# Side-chain swaps in a nanobody designed against RaiA

The target was ribosome-associated translation inhibitor RaiA from Actinophytocola sp.

Target sequence, possibly a single domain: MRTRPTITLPVPRIVVRGEFGVDVAELVTRKLAPVARHAHVPLLDMHVRLTRHENLAGGRPVIVEVTLDVNGRQVRAEADAHGARDALDRVVDRLVRQLDSPPDPRRRRAGGRR

Starting nanobody, numbered sequentially along the chain: QVQLQESGGGLVQAGGSLRLSCAASGRTLSNLVVGWYRQAPGKERELVATISISGSANYADSVRGRFTIARDNAKNTVYLQMNSLNPEDTAVYYCNAYPQVVYDDGNYDYWGQGTQVTVSS

Backbone model:
């Protein structure tokens, strides 16, 4: 109800290293779509790096990194997991928390912090 | 190497229409995501519209219903039809193209030089 327009998610720019066996453009776009609902200023760009390390027994071979340009400020999150879907879910949660997190007290008043 | 050239900007009265063109040379746009961004003086750049490789379009809410993005692969060109223009649409409009997915360490992102749109009341 501010005078600001509704926030639109940019089409993600995706860099892929390794094999995923899925349409990564569709998967990333679908999984990241909810992030826009947590933005209250324009999102200018979104970069996604999706990496699979081969032959990691017992590890979490998939790493996802996302960098958002939130009205000129970079917000970054990363996560690892056994698969791309889980890694993306974890990254979305971390991005949402950063977009919703109370700021450092030096940046704004602590009103509403509980 | 891709070169993008915007055209179609100019002066128009409020309520008027313009069609911007983004033409590419050196590489086909048919396999690139193409977007229009705009920036007014002293303001941050904002996304206006994008068109995916498959032809799906997305719009900023501020232009939804007034602007239409379309792809003409035969002419290697993407258009932005802008109707019902108002003074708040005044900005430099930039065309941007990129492969949505790049394998390995590629970072391929192409921008045009921009075209001025001025809407007078």
């Amino acid at each position: 109800m501010r005078t600001r327009p509704t926030i639109t998610l940019p089409v993600p720019r995706i860099v892929v290293r390794g094999e995923f066996g899925v349409d990564v453009a569709e998967l990333v776009t679908r999984k990241l779509a909810p992030v826009a609902r947590h933005a209250h200023v324009p999102l200018l760009d979104m970069h996604v790096r999706l990496t699979r390390h081969e032959n990691l027994a017992g590890g979490r071979p998939v790493i996802v990194e996302v960098t958002l340009d939130v009205n000129g400020r970079q917000v970054r999150a990363e996560a690892d997991a056994h698969g791309a879907r889980d890694a993306l879910d974890r990254v979305v949660d971390r991005l949402v928390r950063q977009l919703d997190s109370p700021p450092d007290p030096r940046r704004r008043r602590a009103g509403g912090r509980r | 190497q891709v070169q993008l050239q915007e055209s179609g900007g100019g002066l128009v009265q409020a309520g008027g229409s313009l069609r911007l063109s983004c033409a590419a040379s050196g590489r086909t746009l048919s396999n690139l995501v193409v977007g229009w961004y705009r920036q007014a003086p002293g303001k941050e750049r904002e996304l206006v519209a994008t068109i995916s490789i498959s032809g799906s379009a997305n719009y900023a809410d501020s232009v939804r219903g007034r602007f239409t993005i379309a792809r003409d692969n035969a002419k290697n060109t993407v258009y932005l039809q802008m109707n019902s223009l108002n003074p708040e649409d005044t900005a430099v409009y930039y065309c941007n193209a990129y492969p949505q997915v790049v394998y390995d360490d590629g970072n391929y992102d192409y921008w045009g030089q921009g075209t001025q749109v001025t809407v007078s009341s």

All structures and binding changes came from a model's prediction of each variant's interface, and none was measured.

## Round 1: Asp104 to Gly

With Asp104 to Gly in the binder's CDR3 loop, the predicted hold on the target tightened. Both residues formed the same backbone-to-backbone hydrogen bond with Val16, in a strand of the target. That bond needed no side chain, and the contacts did not explain the gain. The variant replaced the starting design as the incumbent.

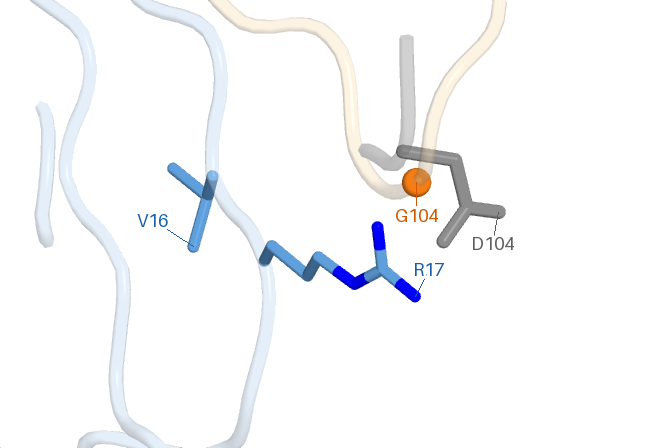
Asp104 to Gly, with the old side chain in gray, the new residue in orange and target Val16 and Arg17 in blue. Only one of the repeated predictions is pictured each time, with dashes for its possible hydrogen bonds; the discussion ignores those that don't recur across predictions.

## Round 2: Asn58 to Phe

The model suggested that Asn58 to Phe, in CDR2, hindered recognition of the target. Asparagine had hydrogen-bonded to target Thr8, whereas the phenyl ring lay against target Thr8, Leu9, Pro10 and Leu44. The broader nonpolar contact apparently did not make up for the lost polar bond, and the swap was dropped.

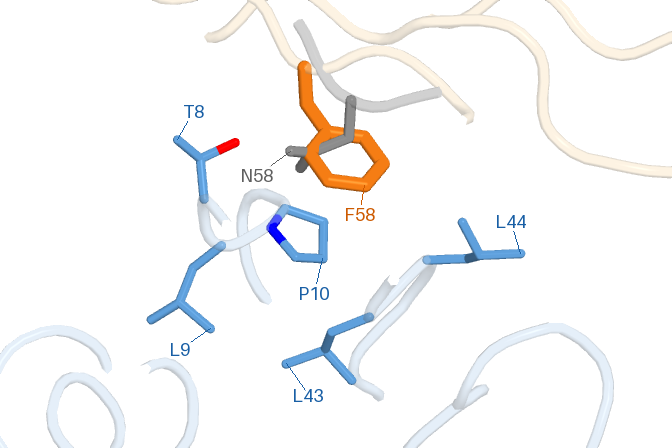
Asn58 to Phe, with target Thr8, Leu9, Pro10, Leu43 and Leu44.

## Round 3: Asn58 to Tyr and Tyr103 to Met

Pairing Asn58 to Tyr with Tyr103 to Met, in CDR3, gave a binder predicted to be looser than the incumbent. The original residues had supplied the hydrogen bond to target Thr8 and packing against target Val16, respectively. The variant could not be placed reliably, so its contacts were unknown and neither swap could be singled out. Both were discarded.

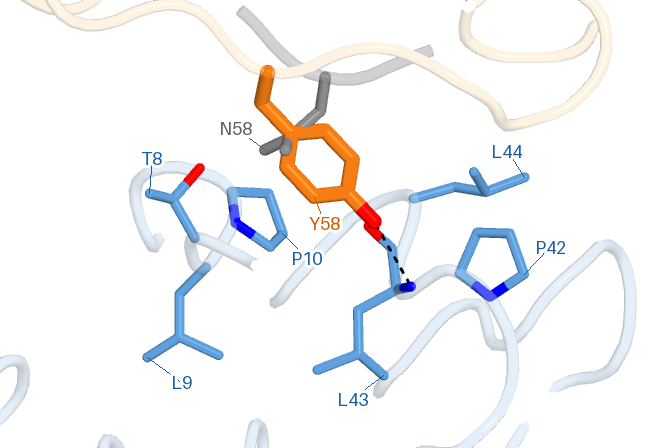
Asn58 to Tyr, with target Thr8, Leu9, Pro10, Pro42, Leu43 and Leu44.

## Round 4: Val102 to Thr and Gly104 to Asp

As for Val102 to Thr with Gly104 to Asp, the binder ended up with far better predicted binding and became the incumbent. Thr102 kept valine's backbone hydrogen bonds to target Ile14 and Val16. Asp104 lost glycine's backbone bond to target Val16 and only grazed target Val15 and Arg17, while the binder's Asp105 gained a salt bridge with target Arg49.

Because Asp104 was the starting residue, Thr102 alone separated this variant from the starting design and accounted for the advance over it. Threonine retains valine's strand-friendly branched shape but replaces a methyl with a hydroxyl, which may have suited a partly exposed position.

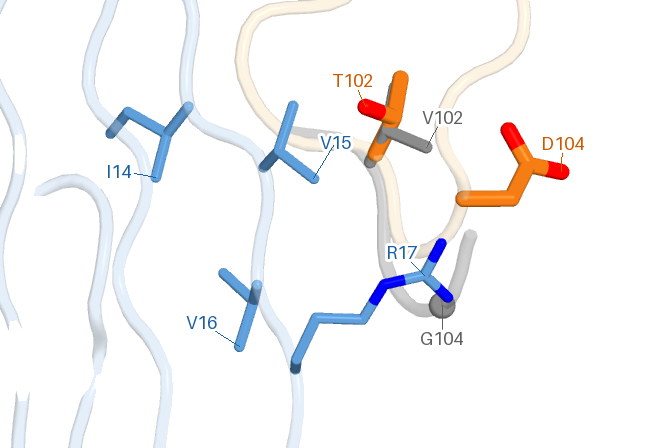
Val102 to Thr and Gly104 to Asp, with target Ile14, Val15, Val16 and Arg17.

## Round 5: Thr102 to Ile and Tyr103 to Leu

With Thr102 to Ile and Tyr103 to Leu, the modelled hold loosened sharply. Ile102 preserved the backbone bonds and added contact with target Val15, but Leu103 only brushed target Val16, where tyrosine had packed. The binder shifted, gaining some contacts, including Ser52 against target Val11, while its framework residues Tyr37 and Leu47 lost a hydrogen bond to the target's Leu44 backbone and packing against target Pro10, respectively. The two swaps' effects could not be separated, and neither was kept.

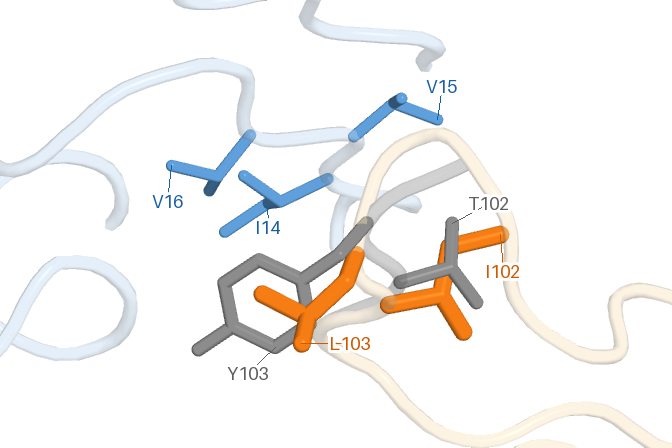
Thr102 to Ile and Tyr103 to Leu, with target Ile14, Val15 and Val16.

## Round 6: Tyr98 to Lys

The model indicated that Tyr98 to Lys, in CDR3, greatly hindered recognition. Tyrosine had hydrogen-bonded to the backbone of target Val11 and rested against target Arg13. Lysine still touched that arginine, but lost the bond and brought two positive charges together, both plausible penalties. The binder moved, giving up contacts with target Pro10, Val11 and Leu44 while making others, and the incumbent stood.

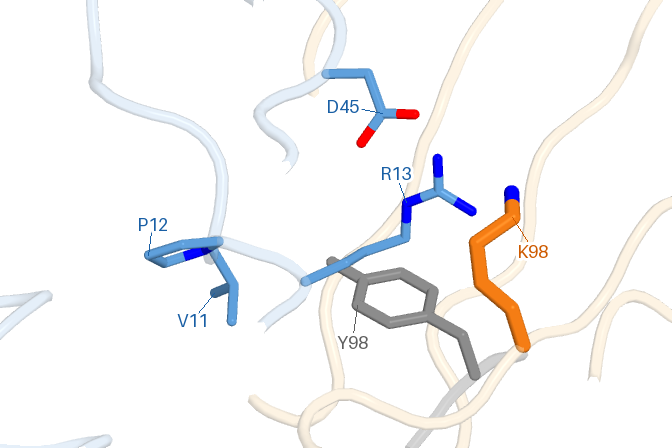
Tyr98 to Lys, with target Val11, Pro12, Arg13 and Asp45.

## Round 7: Gln100 to Leu

Gln100 to Leu, in CDR3, left the binder likely far looser than the incumbent. Glutamine had packed against target Val11 and Ala25, paired its backbone with target Ile14 and hydrogen-bonded to Thr29 in a target helix. No dependable arrangement emerged for the variant. Leucine lacks the amide that presumably reached the threonine, which may explain the loss. Gln100 was retained.

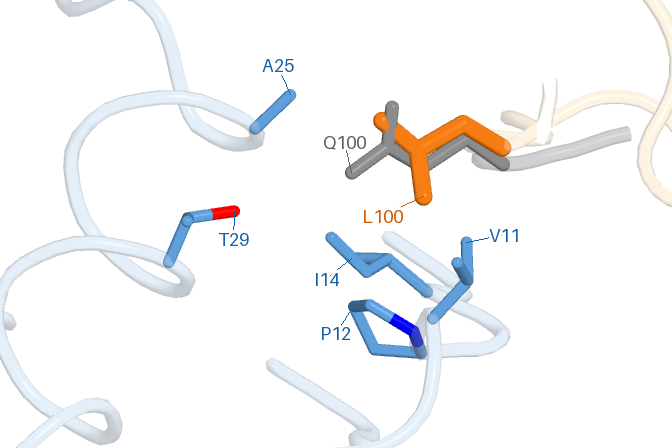
Gln100 to Leu, with target Val11, Pro12, Ile14, Ala25 and Thr29.

## Round 8: Tyr98 to Phe and Asp104 to Leu

For Tyr98 to Phe with Asp104 to Leu, computed binding ended up far worse, and the binder's position was uncertain. Phenylalanine lacks the hydroxyl that probably bonded to the target's Val11 backbone, and leucine removed a negative charge near target Arg17. Either change could have contributed, and both were dropped.

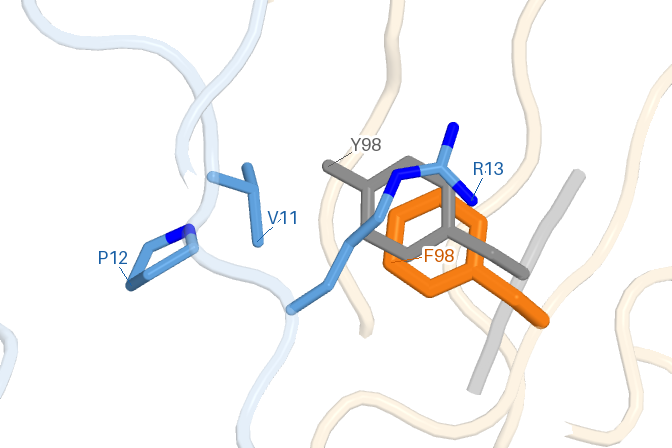
Tyr98 to Phe, with target Val11, Pro12 and Arg13.

## Round 9: Asp104 to Val and Asp109 to Ser

With Asp104 to Val and Asp109 to Ser, both in CDR3, the predicted hold weakened greatly. Asp104 had made only glancing contacts, but Asp109 had formed a salt bridge with target Arg13. Removing two negative charges facing an arginine-bearing strand was a plausible cause, although no trustworthy complex was obtained and neither swap was isolated. The incumbent remained.

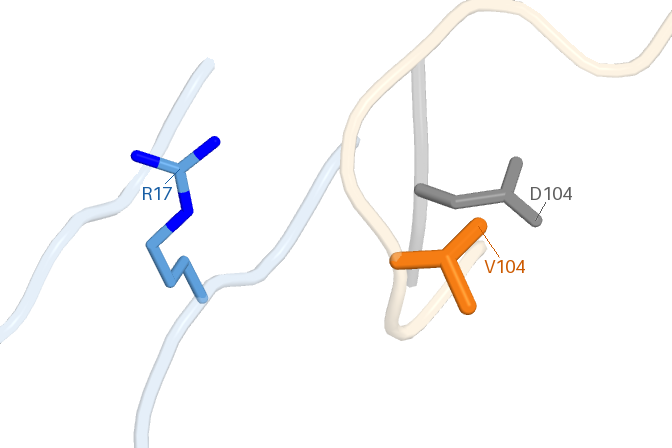
Asp104 to Val, with target Arg17.

## Round 10: Tyr98 to Trp

According to the model, Tyr98 to Trp severely impaired recognition. The larger ring still lay against target Arg13, but the hydrogen bond to the target's Val11 backbone disappeared. Lysine had lost the same bond, suggesting that the position depended on tyrosine's hydroxyl as well as on packing. The swap was not adopted.

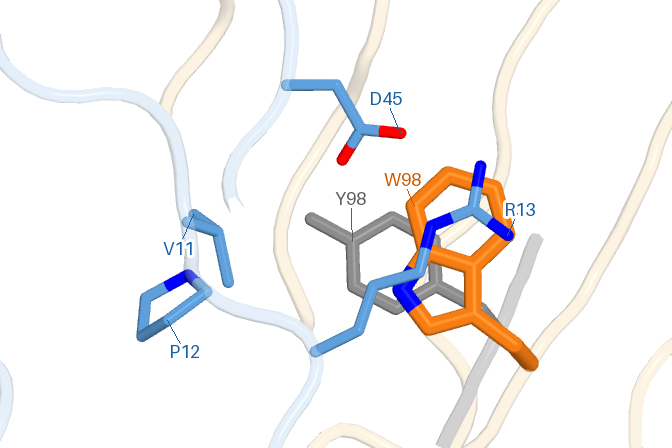
Tyr98 to Trp, with target Val11, Pro12, Arg13 and Asp45.

## Round 11: Tyr98 to Arg and Asp104 to Ile

The variant carrying Tyr98 to Arg and Asp104 to Ile was expected to bind far more loosely than the incumbent. The model could not settle how it sat on the target. The pair replaced the tyrosine beside target Arg13 with a like charge and removed an acid near target Arg17, so electrostatics may have played a part. Neither swap could be blamed alone, and neither was carried forward.

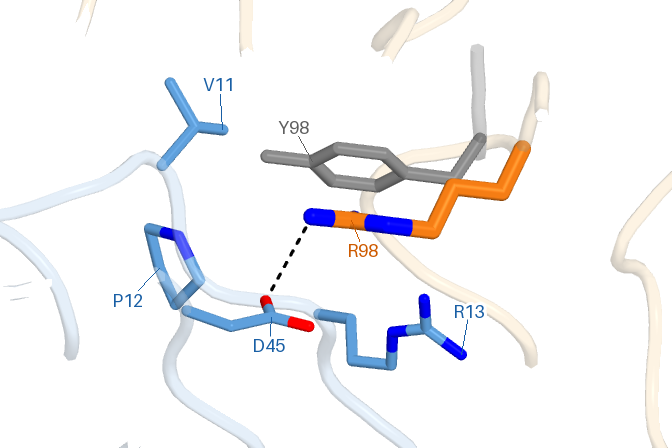
Tyr98 to Arg, with target Val11, Pro12, Arg13 and Asp45.

## Round 12: Asp105 to Gln

As for Asp105 to Gln, in CDR3, predicted binding ended up much worse. Aspartate had formed salt bridges with both Arg17 and Arg49 of the target. Neutral glutamine made neither and merely skimmed target Val15, and the binder shifted. The charge pairing probably anchored this end of the loop, and Asp105 stayed.

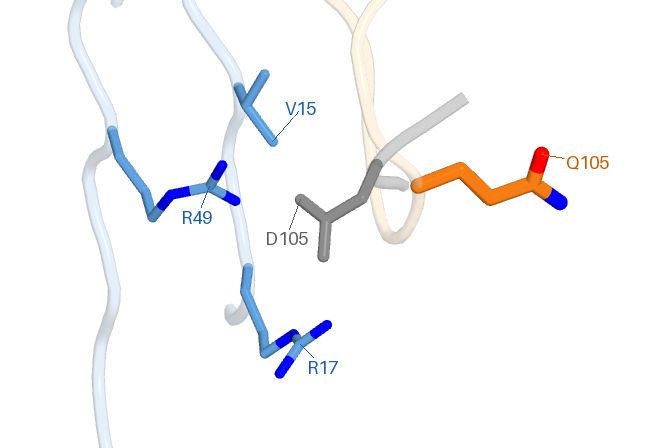
Asp105 to Gln, with target Val15, Arg17 and Arg49.

## Round 13: Tyr103 to Lys

With Tyr103 to Lys, the computed hold on the target tightened. Tyrosine's packing against target Val16 gave way to a hydrogen bond from the lysine's backbone to target Arg17. Elsewhere, the binder's Leu47 and Thr50 gained contact with target Leu9, and Ser52 with target Ile7, while Asp61 left target Thr6. The lysine formed no salt bridge, so the benefit may have come from a better overall fit. This variant became the incumbent.

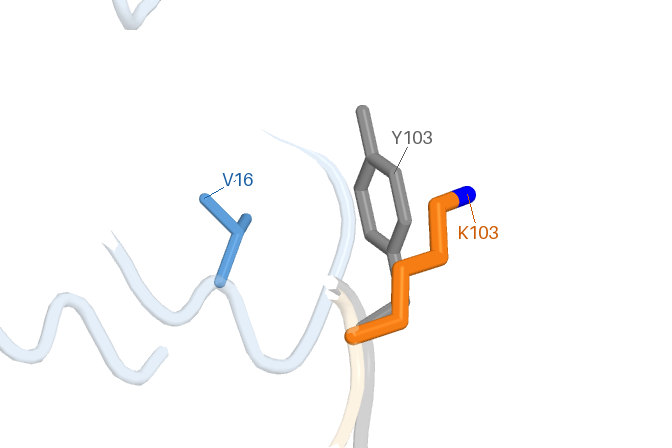
Tyr103 to Lys, with target Val16.

## Round 14: Thr102 to Ile

The model suggested that Thr102 to Ile, now on its own, strongly hindered recognition. The backbone bonds to target Ile14 and Val16 survived, but the binder shifted. Its Leu47 and Thr50 lost target Leu9, and its Glu44 lost target Asn71. Threonine had thus outperformed both valine and isoleucine, implying a preference for a small polar side chain, although no direct contact explained it. Thr102 was retained.

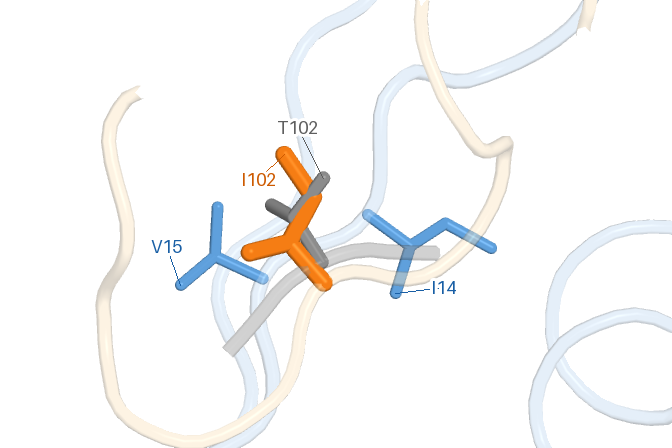
Thr102 to Ile, with target Ile14 and Val15.

## Round 15: Val33 to Glu

Val33 to Glu, in CDR1, produced a binder predicted to be far looser than the incumbent. Glutamate touched target Val11, as valine had, but placing a charge against that nonpolar side chain was probably costly. The binder was displaced and lost framework contacts with target Leu9, Leu44 and Asn71. The swap was discarded.

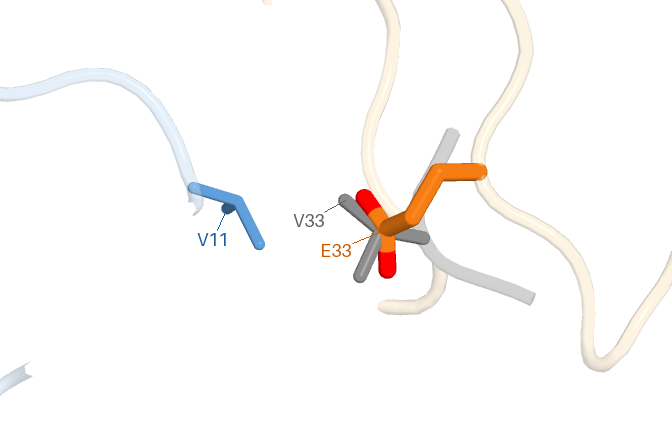
Val33 to Glu, with target Val11.

## Round 16: Asp105 to Tyr

For Asp105 to Tyr, modelled binding ended up far worse. The ring rested against target Arg49, but both salt bridges vanished, along with more distant contacts to target Pro5, Ile7 and Asn71. Together with the glutamine result, this suggested that the position needed a negative charge. The incumbent was unchanged.

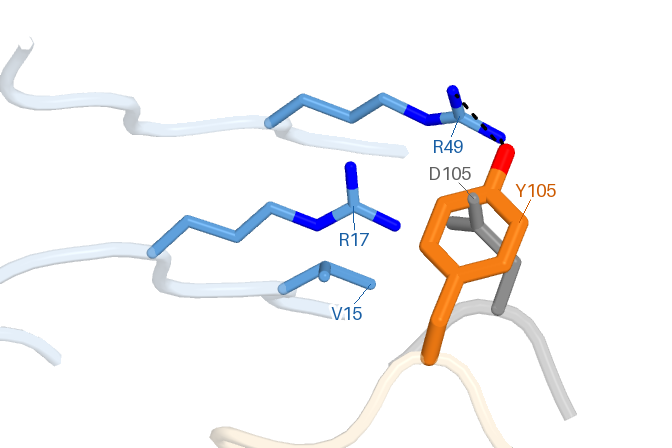
Asp105 to Tyr, with target Val15, Arg17 and Arg49.

## Round 17: Asn58 to Leu and Asp104 to Met

With Asn58 to Leu and Asp104 to Met, the predicted hold loosened greatly. In the incumbent, Asn58 packed against target Pro5, Ile7 and Leu9 and hydrogen-bonded to the target's Ile7 backbone, a bond that leucine's side chain cannot make. Asp104 had only lightly touched the target. Without a credible placement for the variant, the cause remained open, and both swaps were dropped.

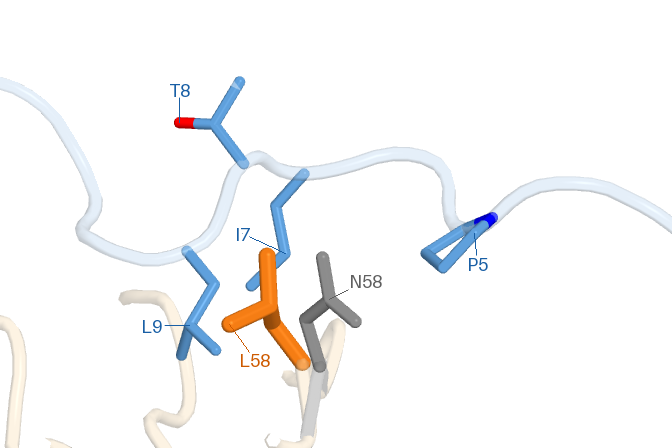
Asn58 to Leu, laid onto the earlier design's pose, with target Pro5, Ile7, Thr8 and Leu9.

## Final design and the target's preferences

The best design came from round 13 and differed from the start by Val102 to Thr and Tyr103 to Lys. Its interface was confidently modelled, and it was predicted to bind far better than the starting nanobody.

Final sequence: QVQLQESGGGLVQAGGSLRLSCAASGRTLSNLVVGWYRQAPGKERELVATISISGSANYADSVRGRFTIARDNAKNTVYLQMNSLNPEDTAVYYCNAYPQVTKDDGNYDYWGQGTQVTVSS

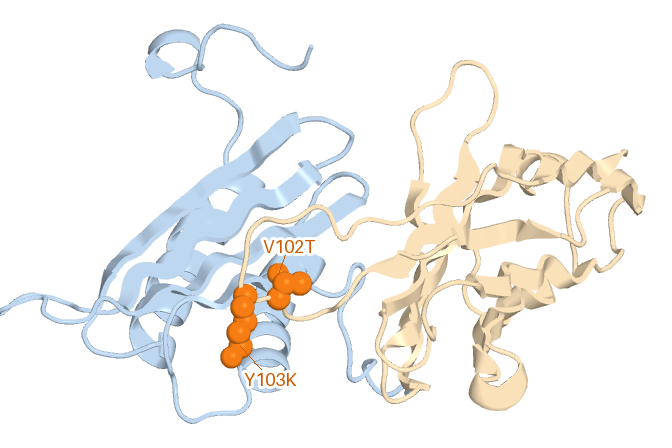
The whole final complex, with the target in pale blue, the binder in pale orange and the side chains that differ from the start as orange spheres.

The predictions favored a CDR3 that paired its backbone with target Ile14 and Val16 through binder positions 100 and 102. They preferred the small, polar threonine at 102, glutamine at 100 to reach target Thr29, and lysine over tyrosine at 103. Tyr98 combined a bond to the target's Val11 backbone with packing against target Arg13. Acidic binder residues complemented the target's arginines, with Asp105 meeting Arg17 and Arg49 and Asp109 meeting Arg13, although Asp109 was never swapped alone.

Outside CDR3, the model favored nonpolar Val33 against target Val11 and the compact amide of Asn58 beside the target's N-terminal loop, where binder Leu47, Thr50 and Ser52 added packing.

The predictions argued against neutralizing binder position 105, replacing Tyr98, charging position 33, or placing hydrophobic side chains at 58, 100 or 102. Hydrophobic residues at 104 appeared only in paired swaps that fared poorly, so their own effect remained unresolved.